User: A glycine, the one residue with no side chain, sits in a strand near a helix on my target, a YezG family immunity protein from Pararhizobium. I have a nanobody as a starting binder.

Target: MATLDSPAEIYNHVFDALLMLPEGDWLEIHLHADVDDGSVGLTADYRTNTDSTENLDVRKLDHSVSKAIRDLRRIMAGSTGKEWTKAHFLLKRSGEYSVHFD

Starting nanobody: QVQLVEYGGGSVQAGGYLRLSCVASGSGLFIRTMGWYRQAPGKERELVASITSGGSTNYADSVKGRFTISRDNAKNTVYLQMNSLKPEDTAVYYCAAALGFRSSFDYWGQGTQVTVSS

Backbone model:
């Protein structure tokens, strides 16, 4: 795995990995990350066209995803001075995405 | 809405080279696969090369060893380095993009002309 050194590269890596988790049709995929100095906690789900929400098994994600998210936190702390502890990645079927930090 | 703009087309002598680029406009867009198609007069549009955000590539047999596709994910830009050009490579080259996990190319550029003279 090449070193990811920009937010855009990290976002692409995370979304590329998330696409592999749903087993059916989906409209939105959500990943929630809780990050501290020693760990990354992840949960994920997806939404369908029938307005249902299905949990995703994040244990199937490659370990590089957690590393990428910690790297993102470091990069953003260096550039903005802020150390968020929560991130919410949203990917729509259209390819539109958003990432929110707390 | 994805908009694709191609750059770098032109005329060159056989044996020469060109580099095409294509920029996908918009913020907050995840584009899983980008690629290049070409269409010569009287022929069907054909895949030349494609590349995923993860770096996996695919090439038409007719261009293997001569063309190289690459991608800058930070800029949503795909490149096609075309070496050892032949008159048979003359065509309009179209950039294409597929969003999400679905593999169908749903977004297309206007195309850029490549002309290779003998």
């Amino acid at each position: 795995m090449a070193t990811l050194d920009s937010p855009a590269e990290i976002y692409n890596h995370v979304f590329d990995a998330l696409l592999m988790l749903p087993e059916g049709d989906w409209l939105e995929i959500h990943l929630h990350a809780d990050v501290d100095d020693g760990s990354v906690g992840l949960t994920a789900d997806y939404r369908t066209n029938t307005d249902s929400t299905e949990n995703l098994d994040v244990r199937k994600l490659d370990h590089s995803v957690s590393k990428a998210i910690r790297d993102l936190r470091r990069i953003m702390a260096g550039s903005t001075g802020k150390e968020w502890t929560k991130a919410h990645f949203l990917l729509k079927r259209s390819g539109e995405y958003s990432v929110h930090f707390d | 809405q994805v908009q694709l703009v191609e750059y770098g087309g032109g005329s060159v002598q056989a044996g020469g080279y060109l580099r095409l680029s294509c920029v996908a406009s918009g913020s907050g867009l995840f584009i899983r696969t980008m690629g290049w198609y070409r269409q010569a007069p009287g022929k069907e549009r054909e895949l030349v090369a494609s590349i995923t955000s993860g770096g996996s590539t695919n090439y038409a047999d007719s261009v293997k060893g001569r063309f190289t596709i690459s991608r800058d994910n930070a800029k949503n830009t795909v490149y096609l380095q075309m070496n050892s050009l032949k008159p048979e490579d003359t065509a309009v080259y179209y950039c294409a993009a597929a969003l999400g996990f679905r593999s169908s190319f749903d977004y297309w550029g206007q195309g850029t002309q490549v002309t290779v003279s003998s």

Expert: All structures and binding outcomes here come from prediction, and none is measured in an assay. Numbering runs sequentially along each chain, without an antibody scheme. The starting nanobody, our current lead, has no reliable modelled position on the target.

User: Is p.Phe30Thr, in the binder's CDR1, a downgrade from the current lead?

Expert: Yes, a predicted downgrade. A large aromatic side chain becomes small and polar. Neither version docks convincingly, so there are no contacts to explain the decline.

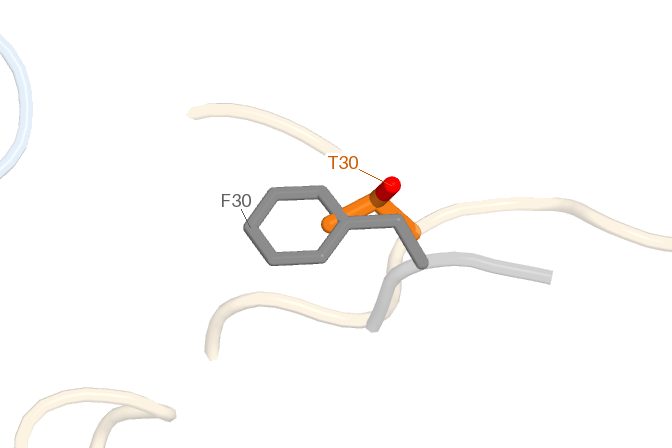
The p.Phe30Thr site, with the old side chain gray, the new one orange, and no target residue, otherwise blue, close enough to draw. Only one of the repeated predictions is pictured each time, with dashes for its possible hydrogen bonds; only those that persist from model to model count as bonds in the text.

User: If you tried p.Phe30Ile, what would you anticipate?

Expert: A decline in predicted binding. Isoleucine keeps the position hydrophobic but replaces the flat ring with a branched chain, and the placement remains uncertain.

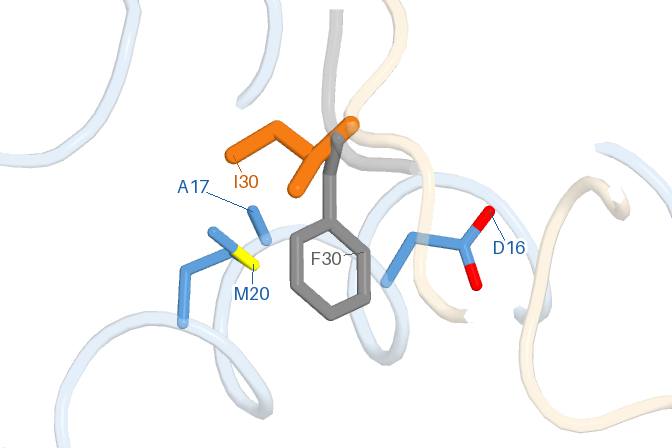
The p.Phe30Ile site with target Asp16, Ala17 and Met20.

User: Would you keep or drop a design with p.Ile31Pro and p.Thr33Val, both in CDR1?

Expert: Drop it; modelled binding suffers. Proline restricts the backbone and valine removes a hydroxyl, but with no dependable complex before or after, I can't single out either mutation.

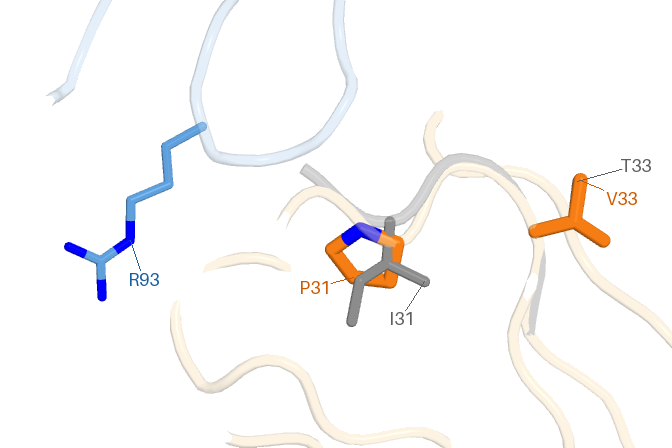
The p.Ile31Pro and p.Thr33Val sites with target Arg93.

User: Does p.Phe30Leu weaken binding?

Expert: Yes, the prediction says it does, again with no settled placement. Since leucine and isoleucine both fall short of phenylalanine, hydrophobicity alone seems insufficient here.

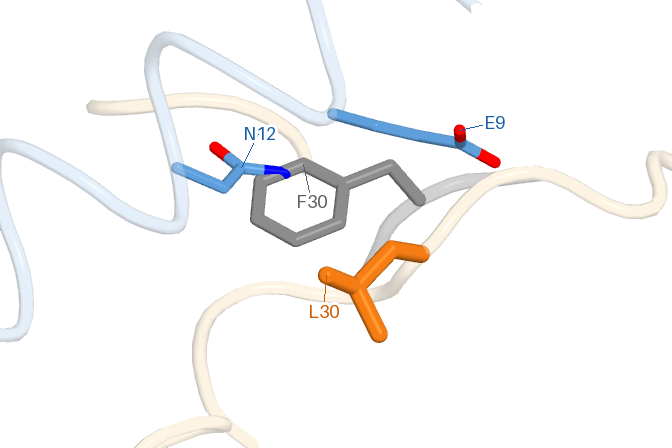
The p.Phe30Leu site with target Glu9 and Asn12.

User: Should I consider p.Leu29Trp, also in CDR1, a downgrade?

Expert: No, a predicted upgrade, and it becomes the current lead. The nanobody now docks convincingly, with Trp29 lying against target Ser94, Gly95 and Glu96, where a loop runs into a strand. Glycine leaves the backbone exposed, and a broad indole ring plausibly covers it better than leucine can.

Binder Gly28 and Phe30 form backbone-to-backbone hydrogen bonds with target Tyr97 and Gly95, respectively. Phe30 also nestles among the helix's Asn12, Phe15, Asp16 and Leu19 and the strand residues Leu91 and Gly95. In CDR2, binder Ser53 hydrogen-bonds to target Asp16.

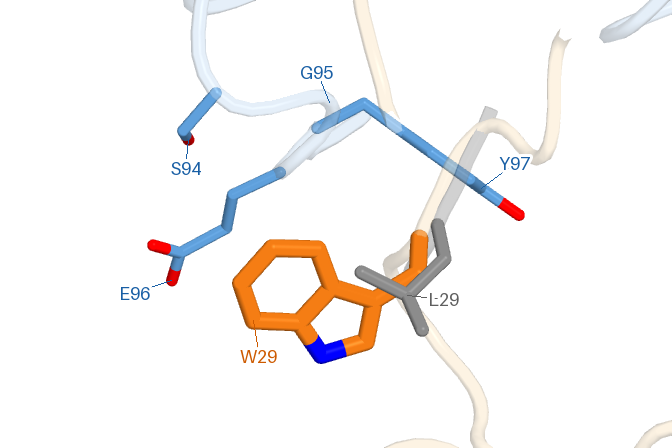
The p.Leu29Trp site with target Ser94, Gly95, Glu96 and Tyr97.

User: What would you expect from p.Trp29Asn together with p.Ser53His?

Expert: A large decline in predicted binding, and the placement becomes unreliable. Asparagine offers far less surface to target Ser94 through Glu96, while histidine puts a bulky ring where serine bonded to Asp16. Either could be responsible.

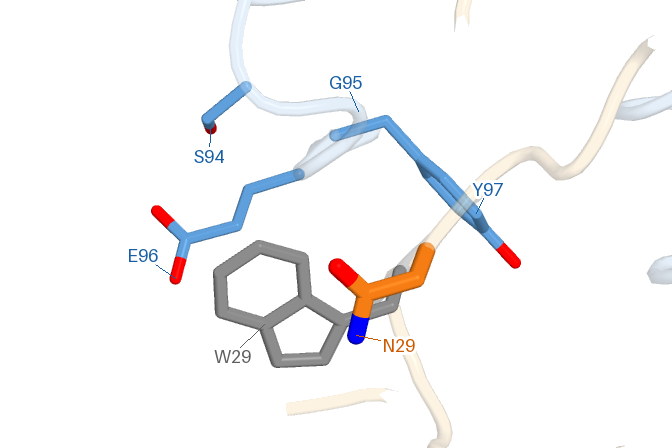
The p.Trp29Asn site with target Ser94, Gly95, Glu96 and Tyr97.

User: Keep or drop p.Gly28Val with p.Trp29Leu?

Expert: Drop it; computed binding suffers badly and the docking no longer holds. Position 29 returns to the leucine of the undocked starting design. Valine may also disturb the backbone shape that lets Gly28 bond to target Tyr97, though its effect isn't isolated.

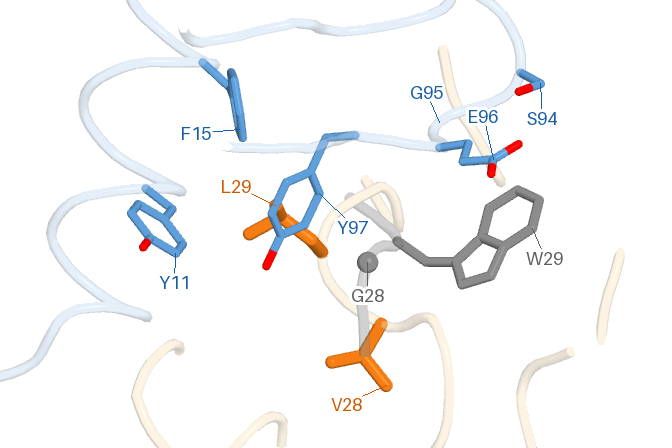
The p.Gly28Val and p.Trp29Leu sites with target Tyr11, Phe15 and Ser94 through Tyr97.

User: Does p.Phe30Val, combined with p.Leu99Phe in CDR3, weaken binding?

Expert: Yes, sharply in the prediction, leaving no trustworthy complex. Valine probably can't fill the space Phe30 occupies between the target's helix and strand. Leu99 only grazes target Ser94 and Gly95, but a ring there might crowd them, so both mutations are suspects.

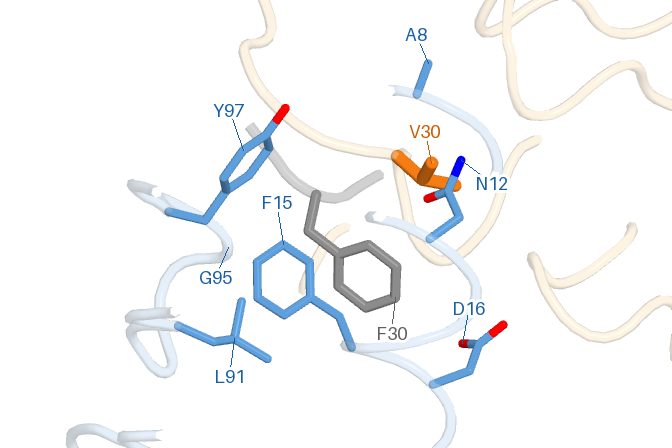
The p.Phe30Val site with target residues including Asn12, Phe15, Asp16, Leu91 and Gly95.

User: Is p.Trp29Leu plus p.Gly54Leu, in CDR2, a downgrade from the current lead?

Expert: Yes, a steep predicted downgrade, with no clear placement. The indole's cover over target Ser94 through Glu96 is gone, and a greasy side chain replaces a glycine that brushes the charged Asp16. Losing tryptophan may be enough, so this says little about position 54.

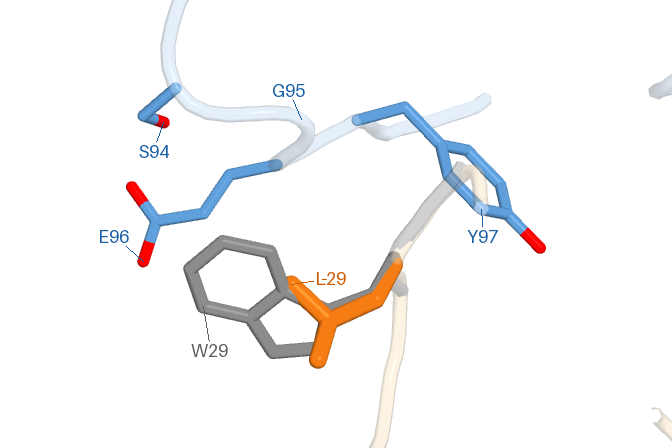
The p.Trp29Leu site with target Ser94, Gly95, Glu96 and Tyr97.

User: If you tried p.Leu99Arg, what outcome would you anticipate?

Expert: A large decline in modelled binding. Leucine's contact with target Ser94 and Gly95 is light, yet with arginine the complex becomes uncertain. A long, charged side chain may be hard to accommodate there, especially near the target's positive Arg93.

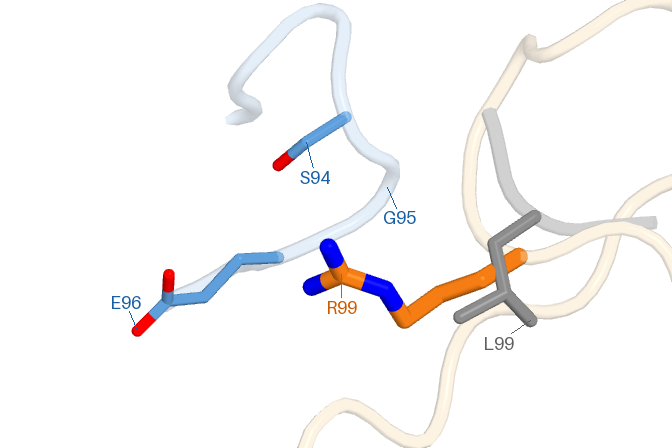
The p.Leu99Arg site with target Ser94, Gly95 and Glu96.

User: Would you keep p.Gly28Trp with p.Leu99Thr?

Expert: Drop it; predicted binding suffers, and the docking is no longer convincing. Tryptophan adds bulk where the binder's backbone meets target Tyr97, while threonine puts a shorter, polar group beside Ser94 and Gly95. Their effects can't be separated.

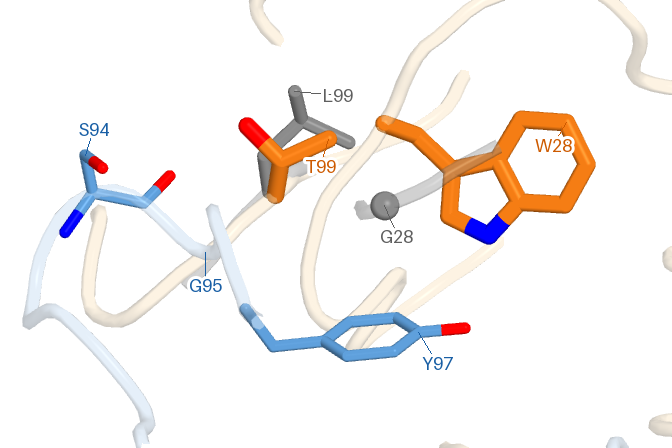
The p.Gly28Trp and p.Leu99Thr sites with target Ser94, Gly95 and Tyr97.

User: Does p.Ser53Thr weaken binding?

Expert: Yes, greatly, according to the prediction. Serine hydrogen-bonds to target Asp16, and although threonine also has a hydroxyl, this design finds no reliable placement. I infer that the extra methyl group fits poorly against the helix.

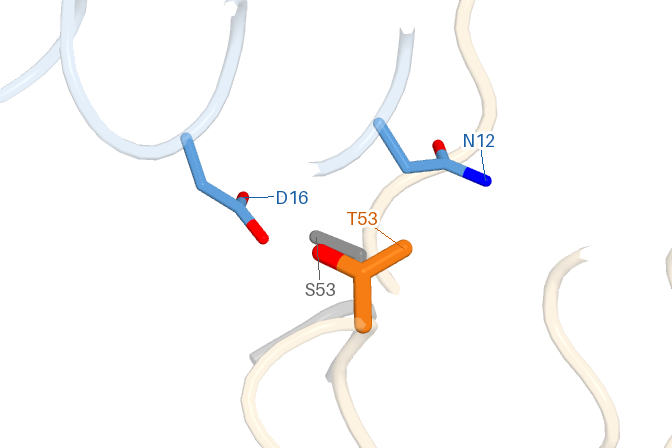
The p.Ser53Thr site with target Asn12 and Asp16.

User: Should p.Phe30Ala count as a downgrade?

Expert: Yes, a major predicted downgrade, with the docking lost. Alanine could still offer its backbone to target Gly95, but lacks the ring that reaches Phe15, Leu19 and Leu91. Every replacement tried alone at position 30 does worse, which suggests that the ring is an anchor.

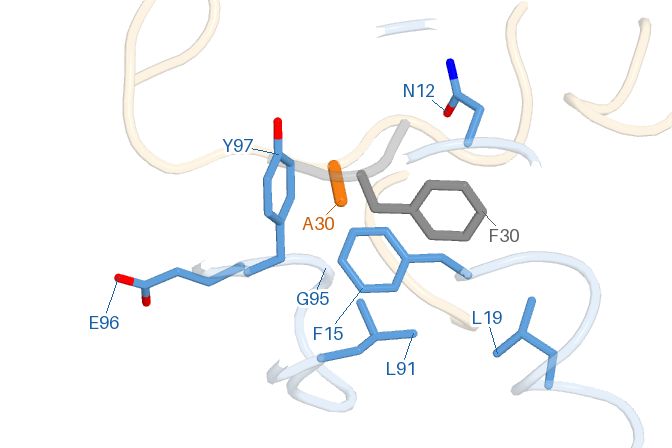
The p.Phe30Ala site with target residues including Asn12, Phe15, Leu19, Leu91 and Gly95.

User: What would you anticipate from p.Phe101Arg, in CDR3?

Expert: An improvement in predicted binding, making this the current lead. Phenylalanine rests against target Leu19, Trp26 and Arg93. Arginine keeps contact with Trp26 and Arg93, forms a salt bridge to Asp25, and adds a backbone-to-backbone hydrogen bond with Arg93.

Those polar contacts apparently outweigh the costs: its positive charge lies close to that of target Arg93, and neither it nor binder Phe30 now packs against Leu19.

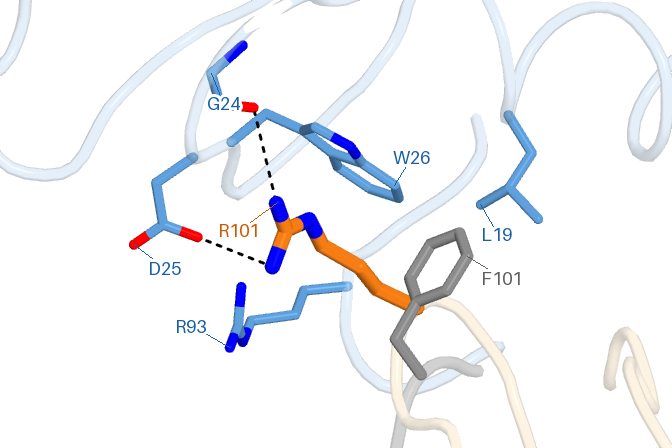
The p.Phe101Arg site with target Leu19, Gly24, Asp25, Trp26 and Arg93.

User: Would you keep or drop p.Gly54Ser with p.Arg102Asp, in CDR3?

Expert: Keep it; computed binding improves, and both mutations enter the current lead. Binder Arg102 skims target Arg93, a like charge, whereas Asp102 forms a salt bridge with it. Ser54 only brushes target Asp16, as glycine does. The charge reversal is an appealing explanation, but neither mutation is tried alone.

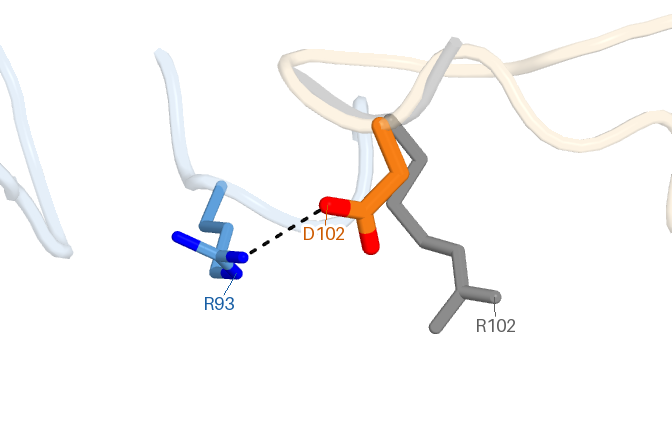
The p.Arg102Asp site with target Arg93.

User: On this lead, does p.Ser53Thr weaken binding?

Expert: Yes, predicted binding falls sharply, although the design still docks. Threonine keeps the hydrogen bond to target Asp16 but loses the one from serine's backbone to Asn12. Binder framework residue Asn73 trades packing on Asn12 for a backbone hydrogen bond to it. Binder Arg101 loses its packing and salt bridge with target Asp25 and bonds to the backbone of Gly24 instead.

The methyl group seems to shift how the nanobody sits, in keeping with threonine's earlier result.

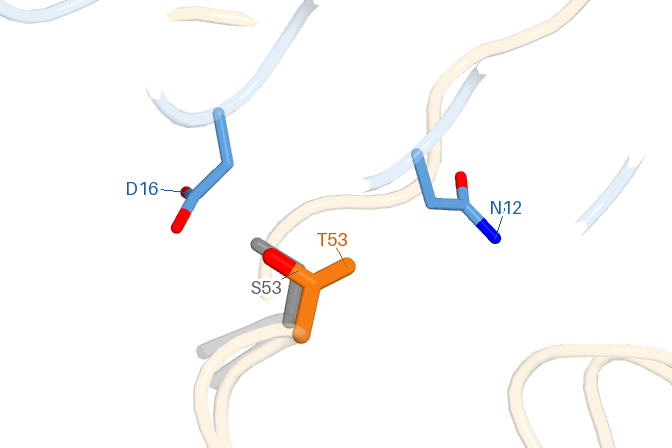
The p.Ser53Thr site with target Asn12 and Asp16.

User: Is p.Gly100Arg, in CDR3, a downgrade from the current lead?

Expert: Yes, a large predicted downgrade, with no dependable complex. Gly100 lightly touches target Leu19, Arg93, Ser94 and Gly95. Arginine may lack room there, may be repelled by Arg93, or may disfavor a loop shape that glycine allows.

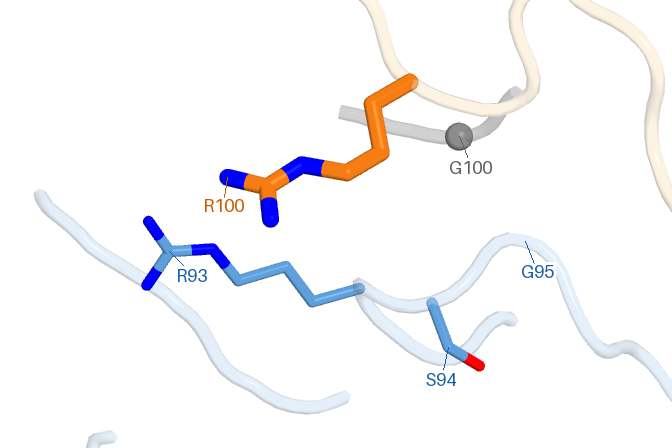
The p.Gly100Arg site with target Arg93, Ser94 and Gly95.

User: If you tried p.Leu99Ile, what would you expect?

Expert: An improvement in modelled binding, so it becomes the current lead. Leucine only grazes target Arg93, Ser94 and Gly95, while isoleucine sits snugly against Ser94 and Gly95. Branching closer to the backbone may suit this spot, provided the side chain stays nonpolar and moderate in size.

Elsewhere, binder Asp106 gains a salt bridge with target Arg93, and binder Ala74 loses contact with target Glu9. Binder Arg101 leaves target Asp25 to pack on Met20 and hydrogen-bond to the backbone of Pro22, so the Asp25 salt bridge appears dispensable.

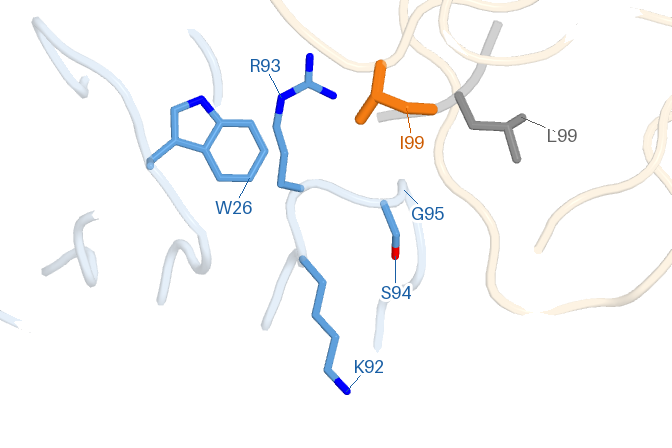
The p.Leu99Ile site with target Trp26 and Lys92 through Gly95.

User: Which design is best overall?

Expert: This last one, carrying p.Leu29Trp, p.Gly54Ser, p.Leu99Ile, p.Phe101Arg and p.Arg102Asp. It is predicted to bind far better than the start, with a confidently modelled interface.

Final nanobody: QVQLVEYGGGSVQAGGYLRLSCVASGSGWFIRTMGWYRQAPGKERELVASITSSGSTNYADSVKGRFTISRDNAKNTVYLQMNSLKPEDTAVYYCAAAIGRDSSFDYWGQGTQVTVSS

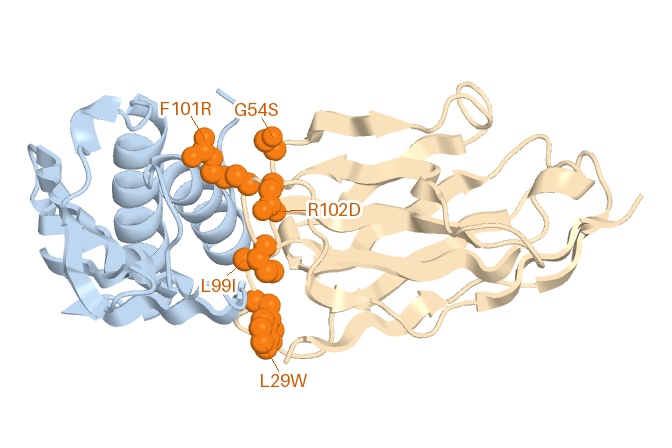
The whole final complex, with the target pale blue, the binder pale orange and side chains that differ from the start as orange spheres.

User: What does this target want from a binder?

Expert: Along the target's strand, the predictions favor backbone pairing and broad rings. Binder Gly28 and Phe30 bond to target Tyr97 and Gly95, and Trp29 covers Ser94 through Glu96. Phe30's ring fills the space beside Asn12, Phe15, Asp16, Leu19 and Leu91.

Against the target's helix, they favor a small hydroxyl, Ser53, facing Asp16. Binder Asn73 and Arg32 add packing on Asn12 and Leu19, respectively.

In CDR3, they favor a compact hydrophobe, Ile99, against target Ser94 and Gly95, and a long polar residue, Arg101, reaching Leu19, Met20 and the backbone of Pro22. An acidic partner seems to suit target Arg93, with Asp106 filling that role in the final complex, while binder Tyr107 bonds to the backbone of target Ser94.

The predictions argue against smaller side chains at binder positions 29 and 30, threonine at 53, and arginine at 99 or 100. Bulk at 28 also looks unfavorable, though it appears only alongside other mutations.